The antibody Fv studied here covers a β-sheet face of cold shock-like protein CspA, where exposed aromatic side chains lie among lysines and bordering loops.

Target sequence: MATNIVGKVKWYNSTKNFGFIEQDNGGKDVFVHKSAIEAAGLHSLKERQEVIFDIEEKQGKAYAINLRVK

Starting design: VH: EVQLVESGGGLVQPGGSLRLSCAASGYTFTSYDINWVRQAPGKGLEWVGWIDTGTGETTYAADFKRRFTFSLDTSKSTAYLQMNSLRAEDTAVYYCAKRASKTSQEGEFLDVWGQGTLVTVSS VL: DIQMTQSPSSLSASVGDRVTITCSASQDIFGFLNWYQQKPGKAPKVLIYFADSLESGVPSRFSGSGSGTDFTLTISSLQPEDFATYYCQQTYKTPWTFGQGTKVEIK

Here is the predicted structure of the unmutated complex.
């Protein structure tokens, strides 16, 4: 599990409750769901917002967990 | 021009082996995953798996994991599909296809395909 | 594994008709859904990716919609070159899976 990854929100759709984060290190985009945002005590994410997170991989999909604002 | 060309198909007996090649040109080979997709005659598309051309990491659909192996020769910009213990149901056209985007998850689609190579498994 | 079910399996239509093809996933795939066109003897060609994004060079008469589990490919005015088989594909989780295909034939 990759930890303390720095990235920027690519986009987040509050109606569909998901979005993507671009990793600063040039890695593949990371899926972020509303549940991770709520666990961080946030209501939403803004495009280009800087975040720190860990990556959990399941069945070929990378998910953001332990999300926090930089 | 981005191009993928499969080769190595042919007639093989049940239990036999065959290695397919996928030669890439026109782009940075190591930046985009190569996927293998097959299509039995008159049937639909079936994803076999992919290989990360930068790292060599592989992912297989479960039915193929024990009998099929992906590999690379990055100096030749070529991916390989080694097929062992072939069965009649493996008869299909085998395609290789390139992932469209290096990093984007919206870009998880196959933008360039080869023309396919036919594998026939028959006594 | 995520099963993708297309409907109908085949259809006959006339040039100029509006055609809709549906694709249902066995679980939520959010927007991870692509549409491919395949003509006889040819490799598939992507039309729509990520549910509703039109690939470069694809005519605007093609459109995709849907999210979650139910998705639609629409051809607003069928042209002679659109007679083909269409496949949906999910990329949310491995193994990536295709629908069984929808053959569009001229009436």
């Amino acid at each position: 599990m990759a930890t303390n990854i720095v990235g920027k929100v690519k986009w987040y759709n509050s109606t569909k409750n998901f979005g993507f984060i671009e990793q600063d290190n040039g890695g593949k985009d990371v899926f972020v769901h509303k549940s991770a945002i709520e666990a961080a005590g946030l209501h939403s994410l803004k495009e280009r917002q800087e975040v720190i997170f860990d990556i959990e991989e399941k069945q070929g999909k990378a998910y953001a967990i332990n999300l926090r604002v930089k | 021009e981005v191009q993928l060309v499969e080769s190595g198909g042919g007639l093989v007996q049940p239990g036999g082996s065959l290695r397919l090649s996928c030669a890439a040109s026109g782009y940075t080979f190591t930046s985009y995953d190569i996927n293998w997709v097959r299509q039995a005659p008159g049937k639909g598309l079936e994803w076999v798996g992919w290989i990360d051309t930068g790292t060599g990491e592989t992912t297989y659909a479960a039915d193929f994991k024990r009998r099929f192996t992906f590999s690379l020769d990055t100096s030749k910009s070529t991916a390989y599909l080694q097929m062992n213990s072939l069965r009649a149901e493996d008869t299909a056209v085998y395609y290789c296809a390139k992932r469209a985007s290096k990093t984007s998850q919206e870009g998880e689609f196959l933008d360039v395909w080869g023309q396919g190579t036919l594998v026939t498994v028959s006594s | 594994d995520i099963q993708m079910t297309q409907s109908p399996s085949s259809l006959s239509a006339s040039v100029g008709d509006r055609v809709t093809i549906t694709c249902s996933a066995s679980q939520d795939i959010f927007g991870f859904l692509n549409w491919y066109q395949q003509k006889p003897g040819k490799a598939p060609k992507v039309l729509i990716y990520f549910a509703d994004s039109l690939e470069s060079g694809v005519p605007s008469r093609f459109s995709g919609s849907g999210s979650g589990t139910d998705f639609t490919l629409t051809i607003s005015s069928l042209q002679p070159e659109d007679f083909a088989t269409y496949y949906c594909q999910q990329t949310y989780k491995t193994p990536w899976t295709f629908g069984q295909g929808t053959k569009v034939e001229i009436k």

HC and LC mark the antibody's heavy and light chains, and residues without either label belong to CspA. Numbering runs sequentially along each chain and follows no antibody scheme. Each round mutates the working design, the best so far, and is compared with it. All structures and binding outcomes here come from computation, and none has been measured.

## Round 1: HC S104K + LC F30L

Problem: HC Ser104, in CDR-H3, hydrogen bonds to Lys10. LC Phe30, in CDR-L1, rests against Phe18, Phe31 and His33. What does HC S104K + LC F30L do?

Solution: The variant is predicted to bind far more weakly, and no reliable pose emerges. The new lysine may repel Lys10, and leucine may cover the target's rings poorly, but the two effects cannot be separated.

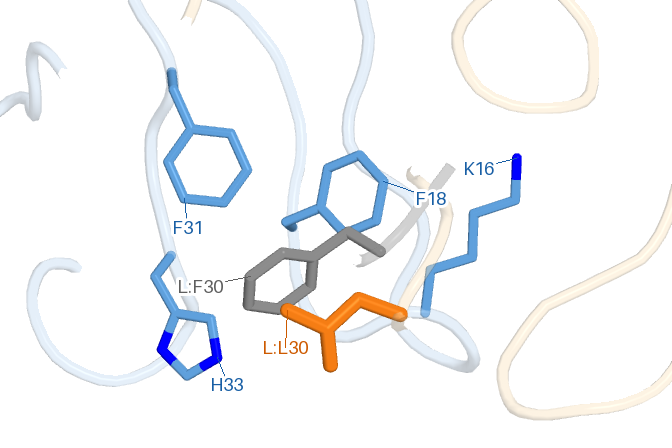
LC F30L near Lys16, Phe18, Phe31 and His33, with the old side chain gray, the new one orange and target residues blue. The close-ups each come from a single predicted structure, whose polar contacts are dashed; a bond that most other predictions lack is treated as absent in the text.

## Round 2: LC F32L + F50P

Problem: LC Phe32, in CDR-L1, touches Phe20, Phe31 and Lys61, while LC Phe50, in CDR-L2, meets Trp11, Phe18 and Phe20. Can LC F32L + F50P serve the same surface?

Solution: Predicted binding is much weaker, with no dependable placement of the antibody. Both replacements are nonpolar but lack a broad aromatic face, and proline also constrains the backbone. Either could be responsible.

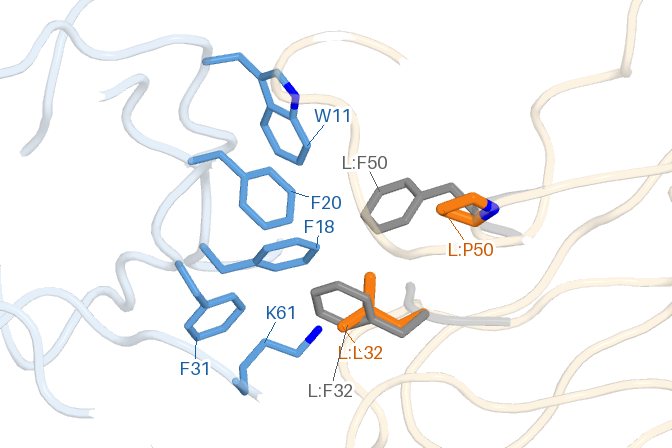
LC F32L + F50P laid onto the earlier pose, with Trp11, Phe18, Phe20, Phe31 and Lys61.

## Round 3: HC T103L

Problem: HC Thr103, in CDR-H3, lies against Lys28 and forms a backbone-to-backbone hydrogen bond with Asp29. How does HC T103L fare?

Solution: This mutation alone is predicted to make binding far weaker. There is no trustworthy pose to inspect, but a purely nonpolar side chain may be ill suited to this charged loop.

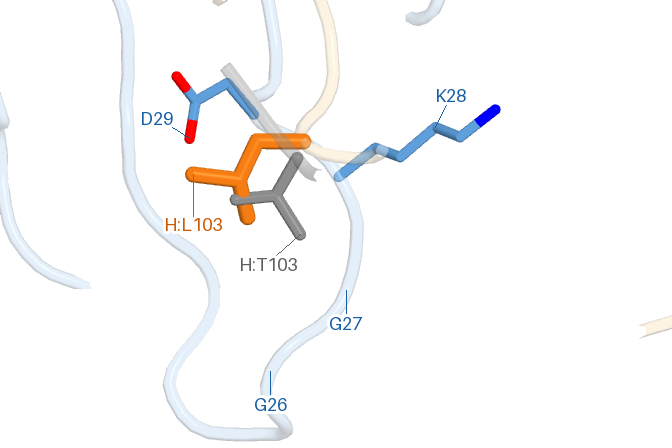
HC T103L laid onto the earlier pose, beside Gly26, Gly27, Lys28 and Asp29.

## Round 4: HC T103S + E108F

Problem: HC Thr103 still meets Lys28 and Asp29, and farther along CDR-H3, HC Glu108 forms a salt bridge with Lys61. What follows from HC T103S + E108F?

Solution: Again the antibody is predicted to bind much more weakly, and its position is uncertain. Phenylalanine cannot form the salt bridge, a plausible cost, though serine's loss of a methyl group may also matter.

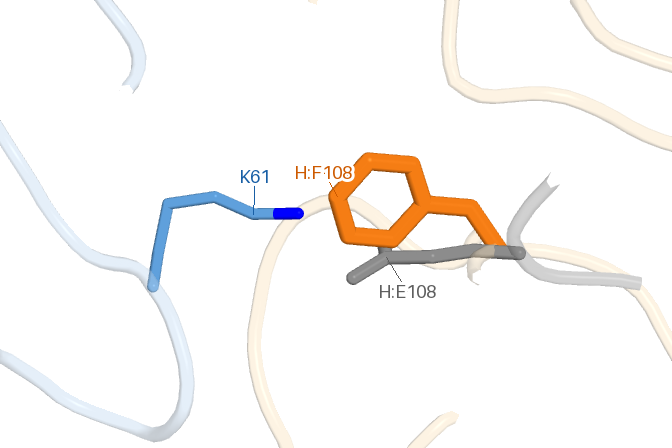
HC E108F laid onto the earlier pose, beside Lys61.

## Round 5: LC F30M + K93Y

Problem: LC Phe30 contacts Phe18, Phe31 and His33. LC Lys93, in CDR-L3, lies along Gln59 and hydrogen bonds to it. Which way does LC F30M + K93Y move binding?

Solution: The pair is predicted to bind more weakly. LC Tyr93 spreads across Lys58, Gln59, Lys61 and Tyr63, hydrogen bonding to the last, while LC Met30 keeps Phe18 and Phe31 but loses His33. The lost ring may outweigh the gains, or the tyrosine may itself fit poorly.

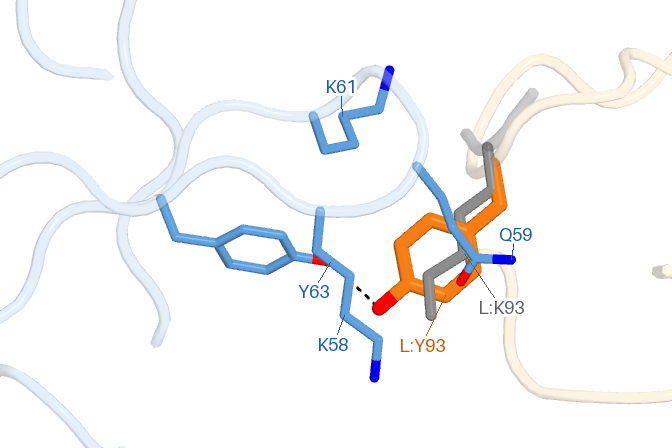
LC K93Y with Lys58, Gln59, Lys61 and Tyr63.

## Round 6: LC F30Y + K93L

Problem: The same positions are in play, LC Phe30 against Phe18, Phe31 and His33, and LC Lys93 against Gln59. What about LC F30Y + K93L?

Solution: This variant is predicted to bind more tightly and becomes the working design. LC Tyr30 keeps the phenylalanine's partners, and LC Leu93 rests on Gln59 without the hydrogen bond. LC Thr94 adds a backbone hydrogen bond to Gln59, and LC Ser67 reaches Lys16. Keeping a ring while removing a positive charge near the target's lysines may help, but neither mutation can be credited alone.

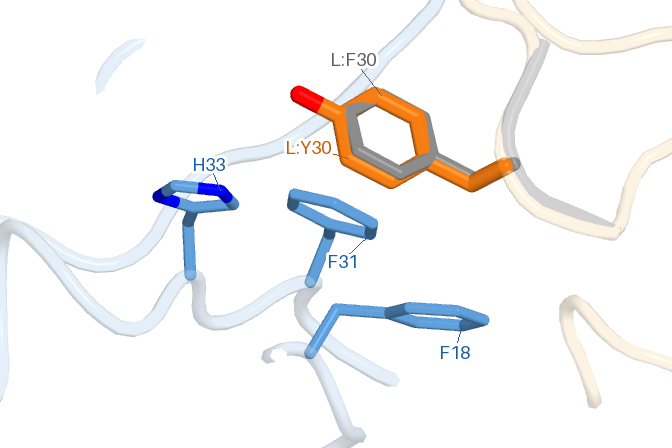
LC F30Y with Phe18, Phe31 and His33.

## Round 7: LC T91D + Y92F

Problem: In CDR-L3, the backbone of LC Thr91 hydrogen bonds to Lys61. LC Tyr92 leans on that lysine and hydrogen bonds to Tyr63. What is the effect of LC T91D + Y92F?

Solution: Much weaker binding is predicted. LC Asp91 only grazes Lys61, and LC Phe92 touches Phe31 and Lys61 but has no hydroxyl for Tyr63. Lys61 also loses its bonds to HC Gln105 and HC Glu108, and HC Thr103 leaves Lys28. The pair seems to disrupt the network around Lys61, even though it brings a complementary charge.

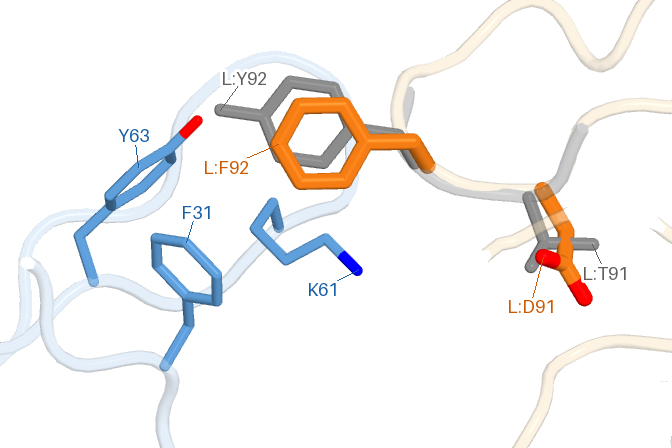
LC T91D + Y92F with Phe31, Lys61 and Tyr63.

## Round 8: HC T103N

Problem: In the working design, HC Thr103 touches Gly27 and Lys28 and pairs with the backbone of Asp29. How does HC T103N compare?

Solution: Predicted binding is about the same, so threonine stays. Asparagine preserves those contacts and adds a hydrogen bond to the Gly26 backbone. That bond may merely replace one with water, bringing little net gain.

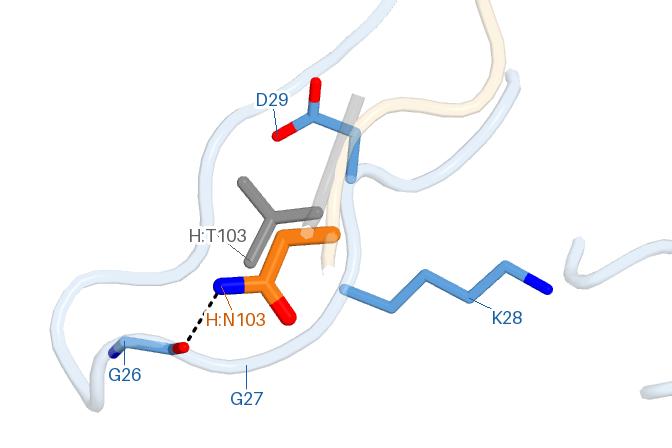
HC T103N with Gly26, Gly27, Lys28 and Asp29.

## Round 9: LC G31V

Problem: LC Gly31, between the aromatic residues of CDR-L1, just brushes Phe18. What happens when LC G31V adds a side chain?

Solution: The mutant is predicted to bind more weakly. Valine reaches Lys16 and Phe18, but HC Glu106 loses contact with Phe20, and LC Ser67 with Lys16. Its branched bulk may strain the loop or nudge the antibody out of place.

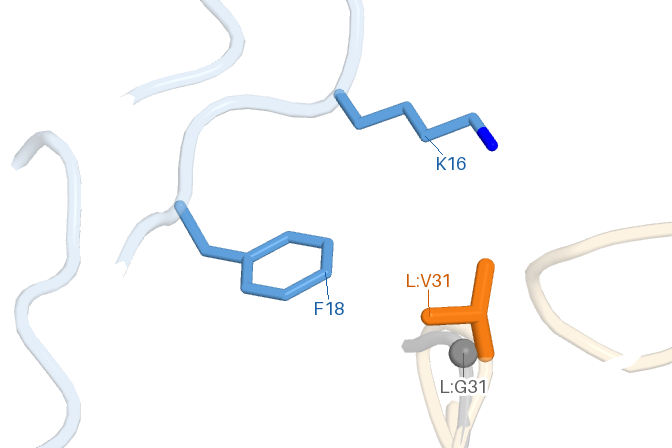
LC G31V with Lys16 and Phe18.

## Round 10: HC G107K

Problem: HC Gly107, in CDR-H3, has no consistent contact with CspA. Does HC G107K make a difference?

Solution: Tighter binding is predicted, and the mutation joins the working design. The lysine makes no lasting target contact either, and LC Ser67 parts from Lys16, so the contacts do not explain the gain. Replacing a flexible glycine might steady the loop.

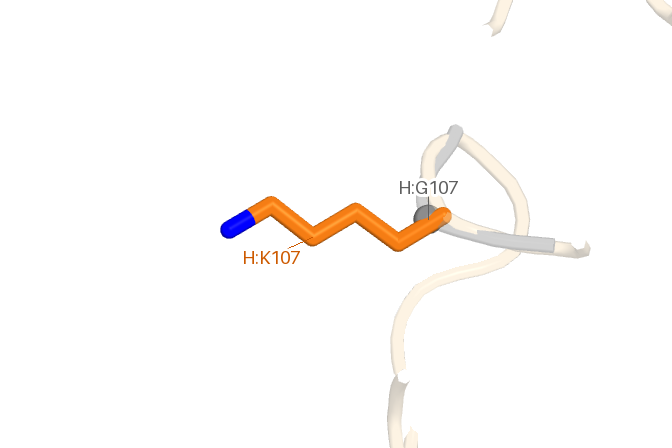
HC G107K, with no target residue close enough to be drawn.

## Round 11: LC F50S

Problem: LC Phe50 sits against Trp11, Phe18 and Phe20. What does LC F50S change?

Solution: The antibody is predicted to bind more weakly. Serine makes no steady contact with the target, and CDR-H3 loses some packing along Gly27, Lys28 and Asp29. New contacts elsewhere, including a salt bridge from LC Asp52 to Lys16, apparently cannot make up for uncovering the aromatic patch.

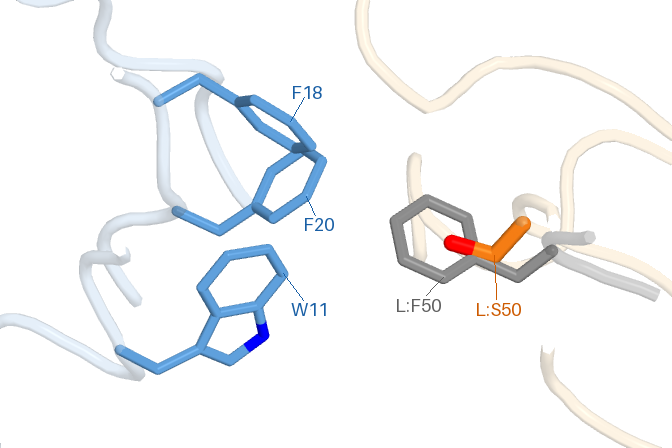
LC F50S with Trp11, Phe18 and Phe20.

## Round 12: LC F32Y + L93Q

Problem: LC Phe32 contacts Phe20, Phe31 and Lys61, and LC Leu93 rests on Gln59. How does the more polar pair LC F32Y + L93Q do?

Solution: Predicted binding weakens. LC Tyr32 loses Phe20, LC Gln93 hardly reaches Gln59, and HC Gln105 gives up its packing on Asp29 and its bond to Lys61. The LC Asp52 salt bridge to Lys16 appears again. The added hydroxyl may crowd the center of the interface, although the glutamine could share the blame.

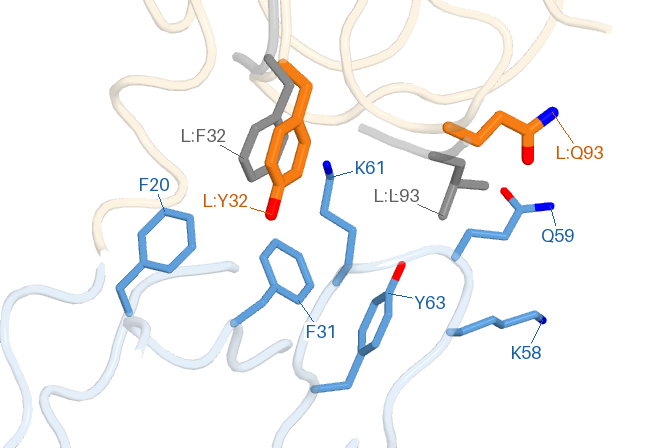
LC F32Y + L93Q with Phe20, Phe31, Lys58, Gln59, Lys61 and Tyr63.

## Round 13: HC T103H

Problem: HC Thr103 lies along Gly27 and Lys28, its backbone bonded to Asp29. What comes of HC T103H?

Solution: Binding is predicted to be essentially unchanged, and threonine is retained. Histidine keeps the Asp29 bond and trades the packing for a hydrogen bond to the Gly26 backbone. Since asparagine and histidine are tolerated and leucine was not, polarity may matter more than size, although leucine was tried in an earlier design.

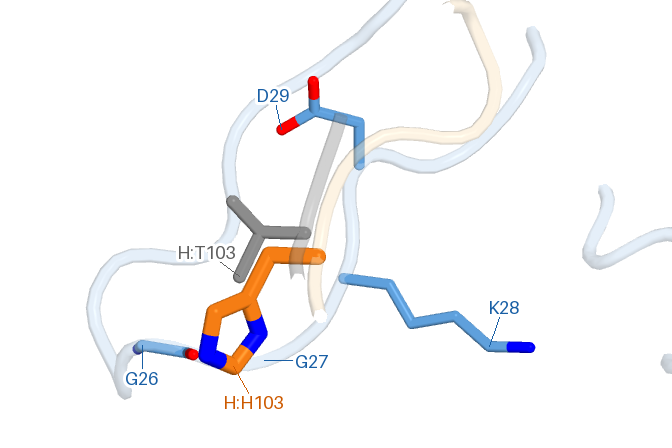
HC T103H with Gly26, Gly27, Lys28 and Asp29.

## Round 14: LC Y30G

Problem: LC Tyr30 covers Phe18, Phe31 and His33. How does the interface respond to LC Y30G?

Solution: The variant is predicted to bind far more weakly. Glycine retains only a glancing contact with Phe18. The hydrogen bonds from LC Tyr92 to Tyr63 and from HC Gln105 to Lys61 also go, while LC Asp52 and LC Ser67 engage Lys16. The ring probably both buries aromatic surface and helps position the rest of the antibody.

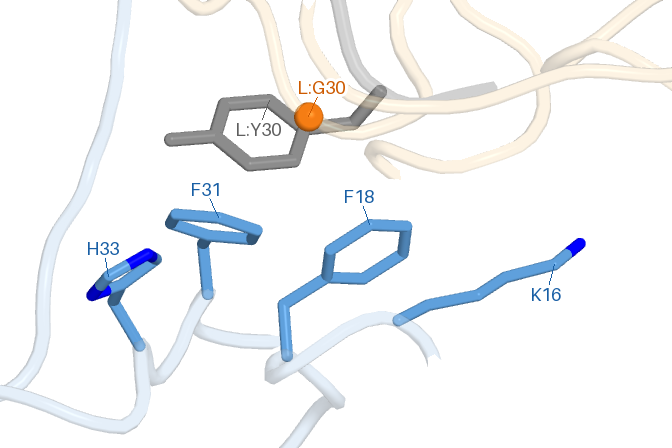
LC Y30G with Lys16, Phe18, Phe31 and His33.

## Round 15: HC Q105L

Problem: HC Gln105, in CDR-H3, touches Phe20 and Asp29 and hydrogen bonds to Lys61 and the Asp29 backbone. What does HC Q105L do here?

Solution: This mutant is predicted to bind more tightly and becomes the working design. Leucine keeps Phe20 and Asp29, extends to Val30 and Phe31, and hydrogen bonds to Asp29 through its own backbone. LC Tyr92 gains packing on Tyr63, while HC Glu106 loses packing on Trp11. Filling this largely nonpolar spot seems worth more than the lost bond to Lys61, which still pairs with HC Glu108.

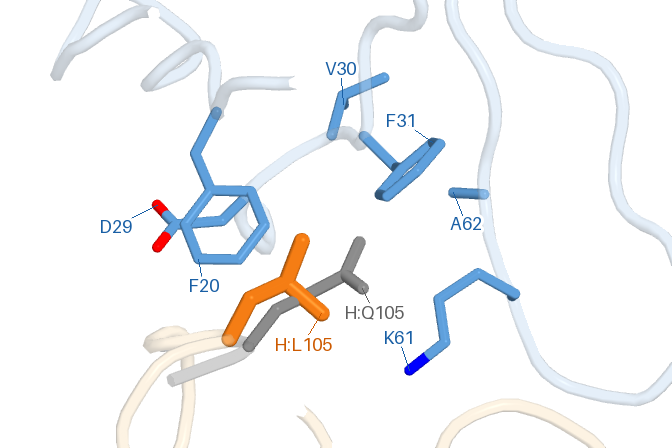
HC Q105L with Phe20, Asp29, Val30, Phe31, Lys61 and Ala62.

## What CspA wants from a binder

The best design overall carries HC Q105L + G107K and LC F30Y + K93L. It is predicted to bind far more tightly than the starting design, with a confidently modelled interface.

Final design: VH: EVQLVESGGGLVQPGGSLRLSCAASGYTFTSYDINWVRQAPGKGLEWVGWIDTGTGETTYAADFKRRFTFSLDTSKSTAYLQMNSLRAEDTAVYYCAKRASKTSLEKEFLDVWGQGTLVTVSS VL: DIQMTQSPSSLSASVGDRVTITCSASQDIYGFLNWYQQKPGKAPKVLIYFADSLESGVPSRFSGSGSGTDFTLTISSLQPEDFATYYCQQTYLTPWTFGQGTKVEIK

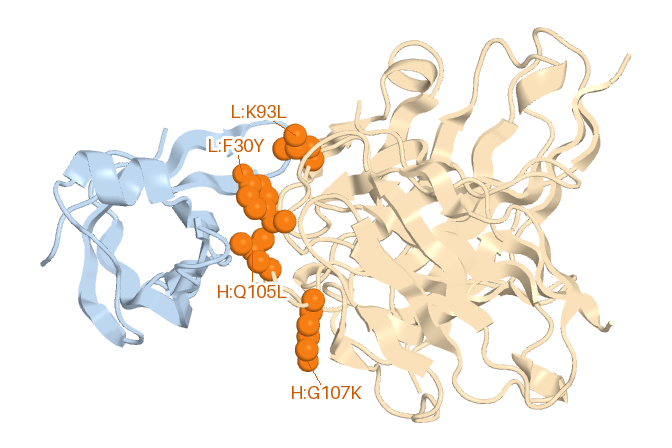
The whole final complex, with CspA pale blue, the antibody pale orange and side chains that differ from the start as orange spheres.

The predictions favor broad coverage of the target's Trp11, Phe18, Phe20, Phe31 and His33. That means aromatic rings at LC positions 30 and 50, each supported by a single mutation, and probably phenylalanine at LC 32. Leucine at HC 105 extends this nonpolar cover, and LC 31 does better as glycine than as valine.

Around that core, the favored design keeps its polar partners: HC Glu106 for Lys10 and Trp11, HC Glu108 and the LC Thr91 backbone for Lys61, LC Tyr92 for Tyr63, and LC Thr94 for Gln59. None of these is mutated on its own, so their individual worth is uncertain. HC 103 accepts threonine, asparagine or histidine while its backbone pairs with Asp29. Leucine at LC 93 is favored in company with LC Tyr30, and lysine at HC 107 helps without a steady target contact.

The predictions argue against shrinking the aromatic side chains, placing leucine at HC 103 or disturbing the network around Lys61. They also caution against judging a mutation by the contacts it adds, since new contacts at the rim repeatedly accompany weaker predicted binding when the core is disturbed.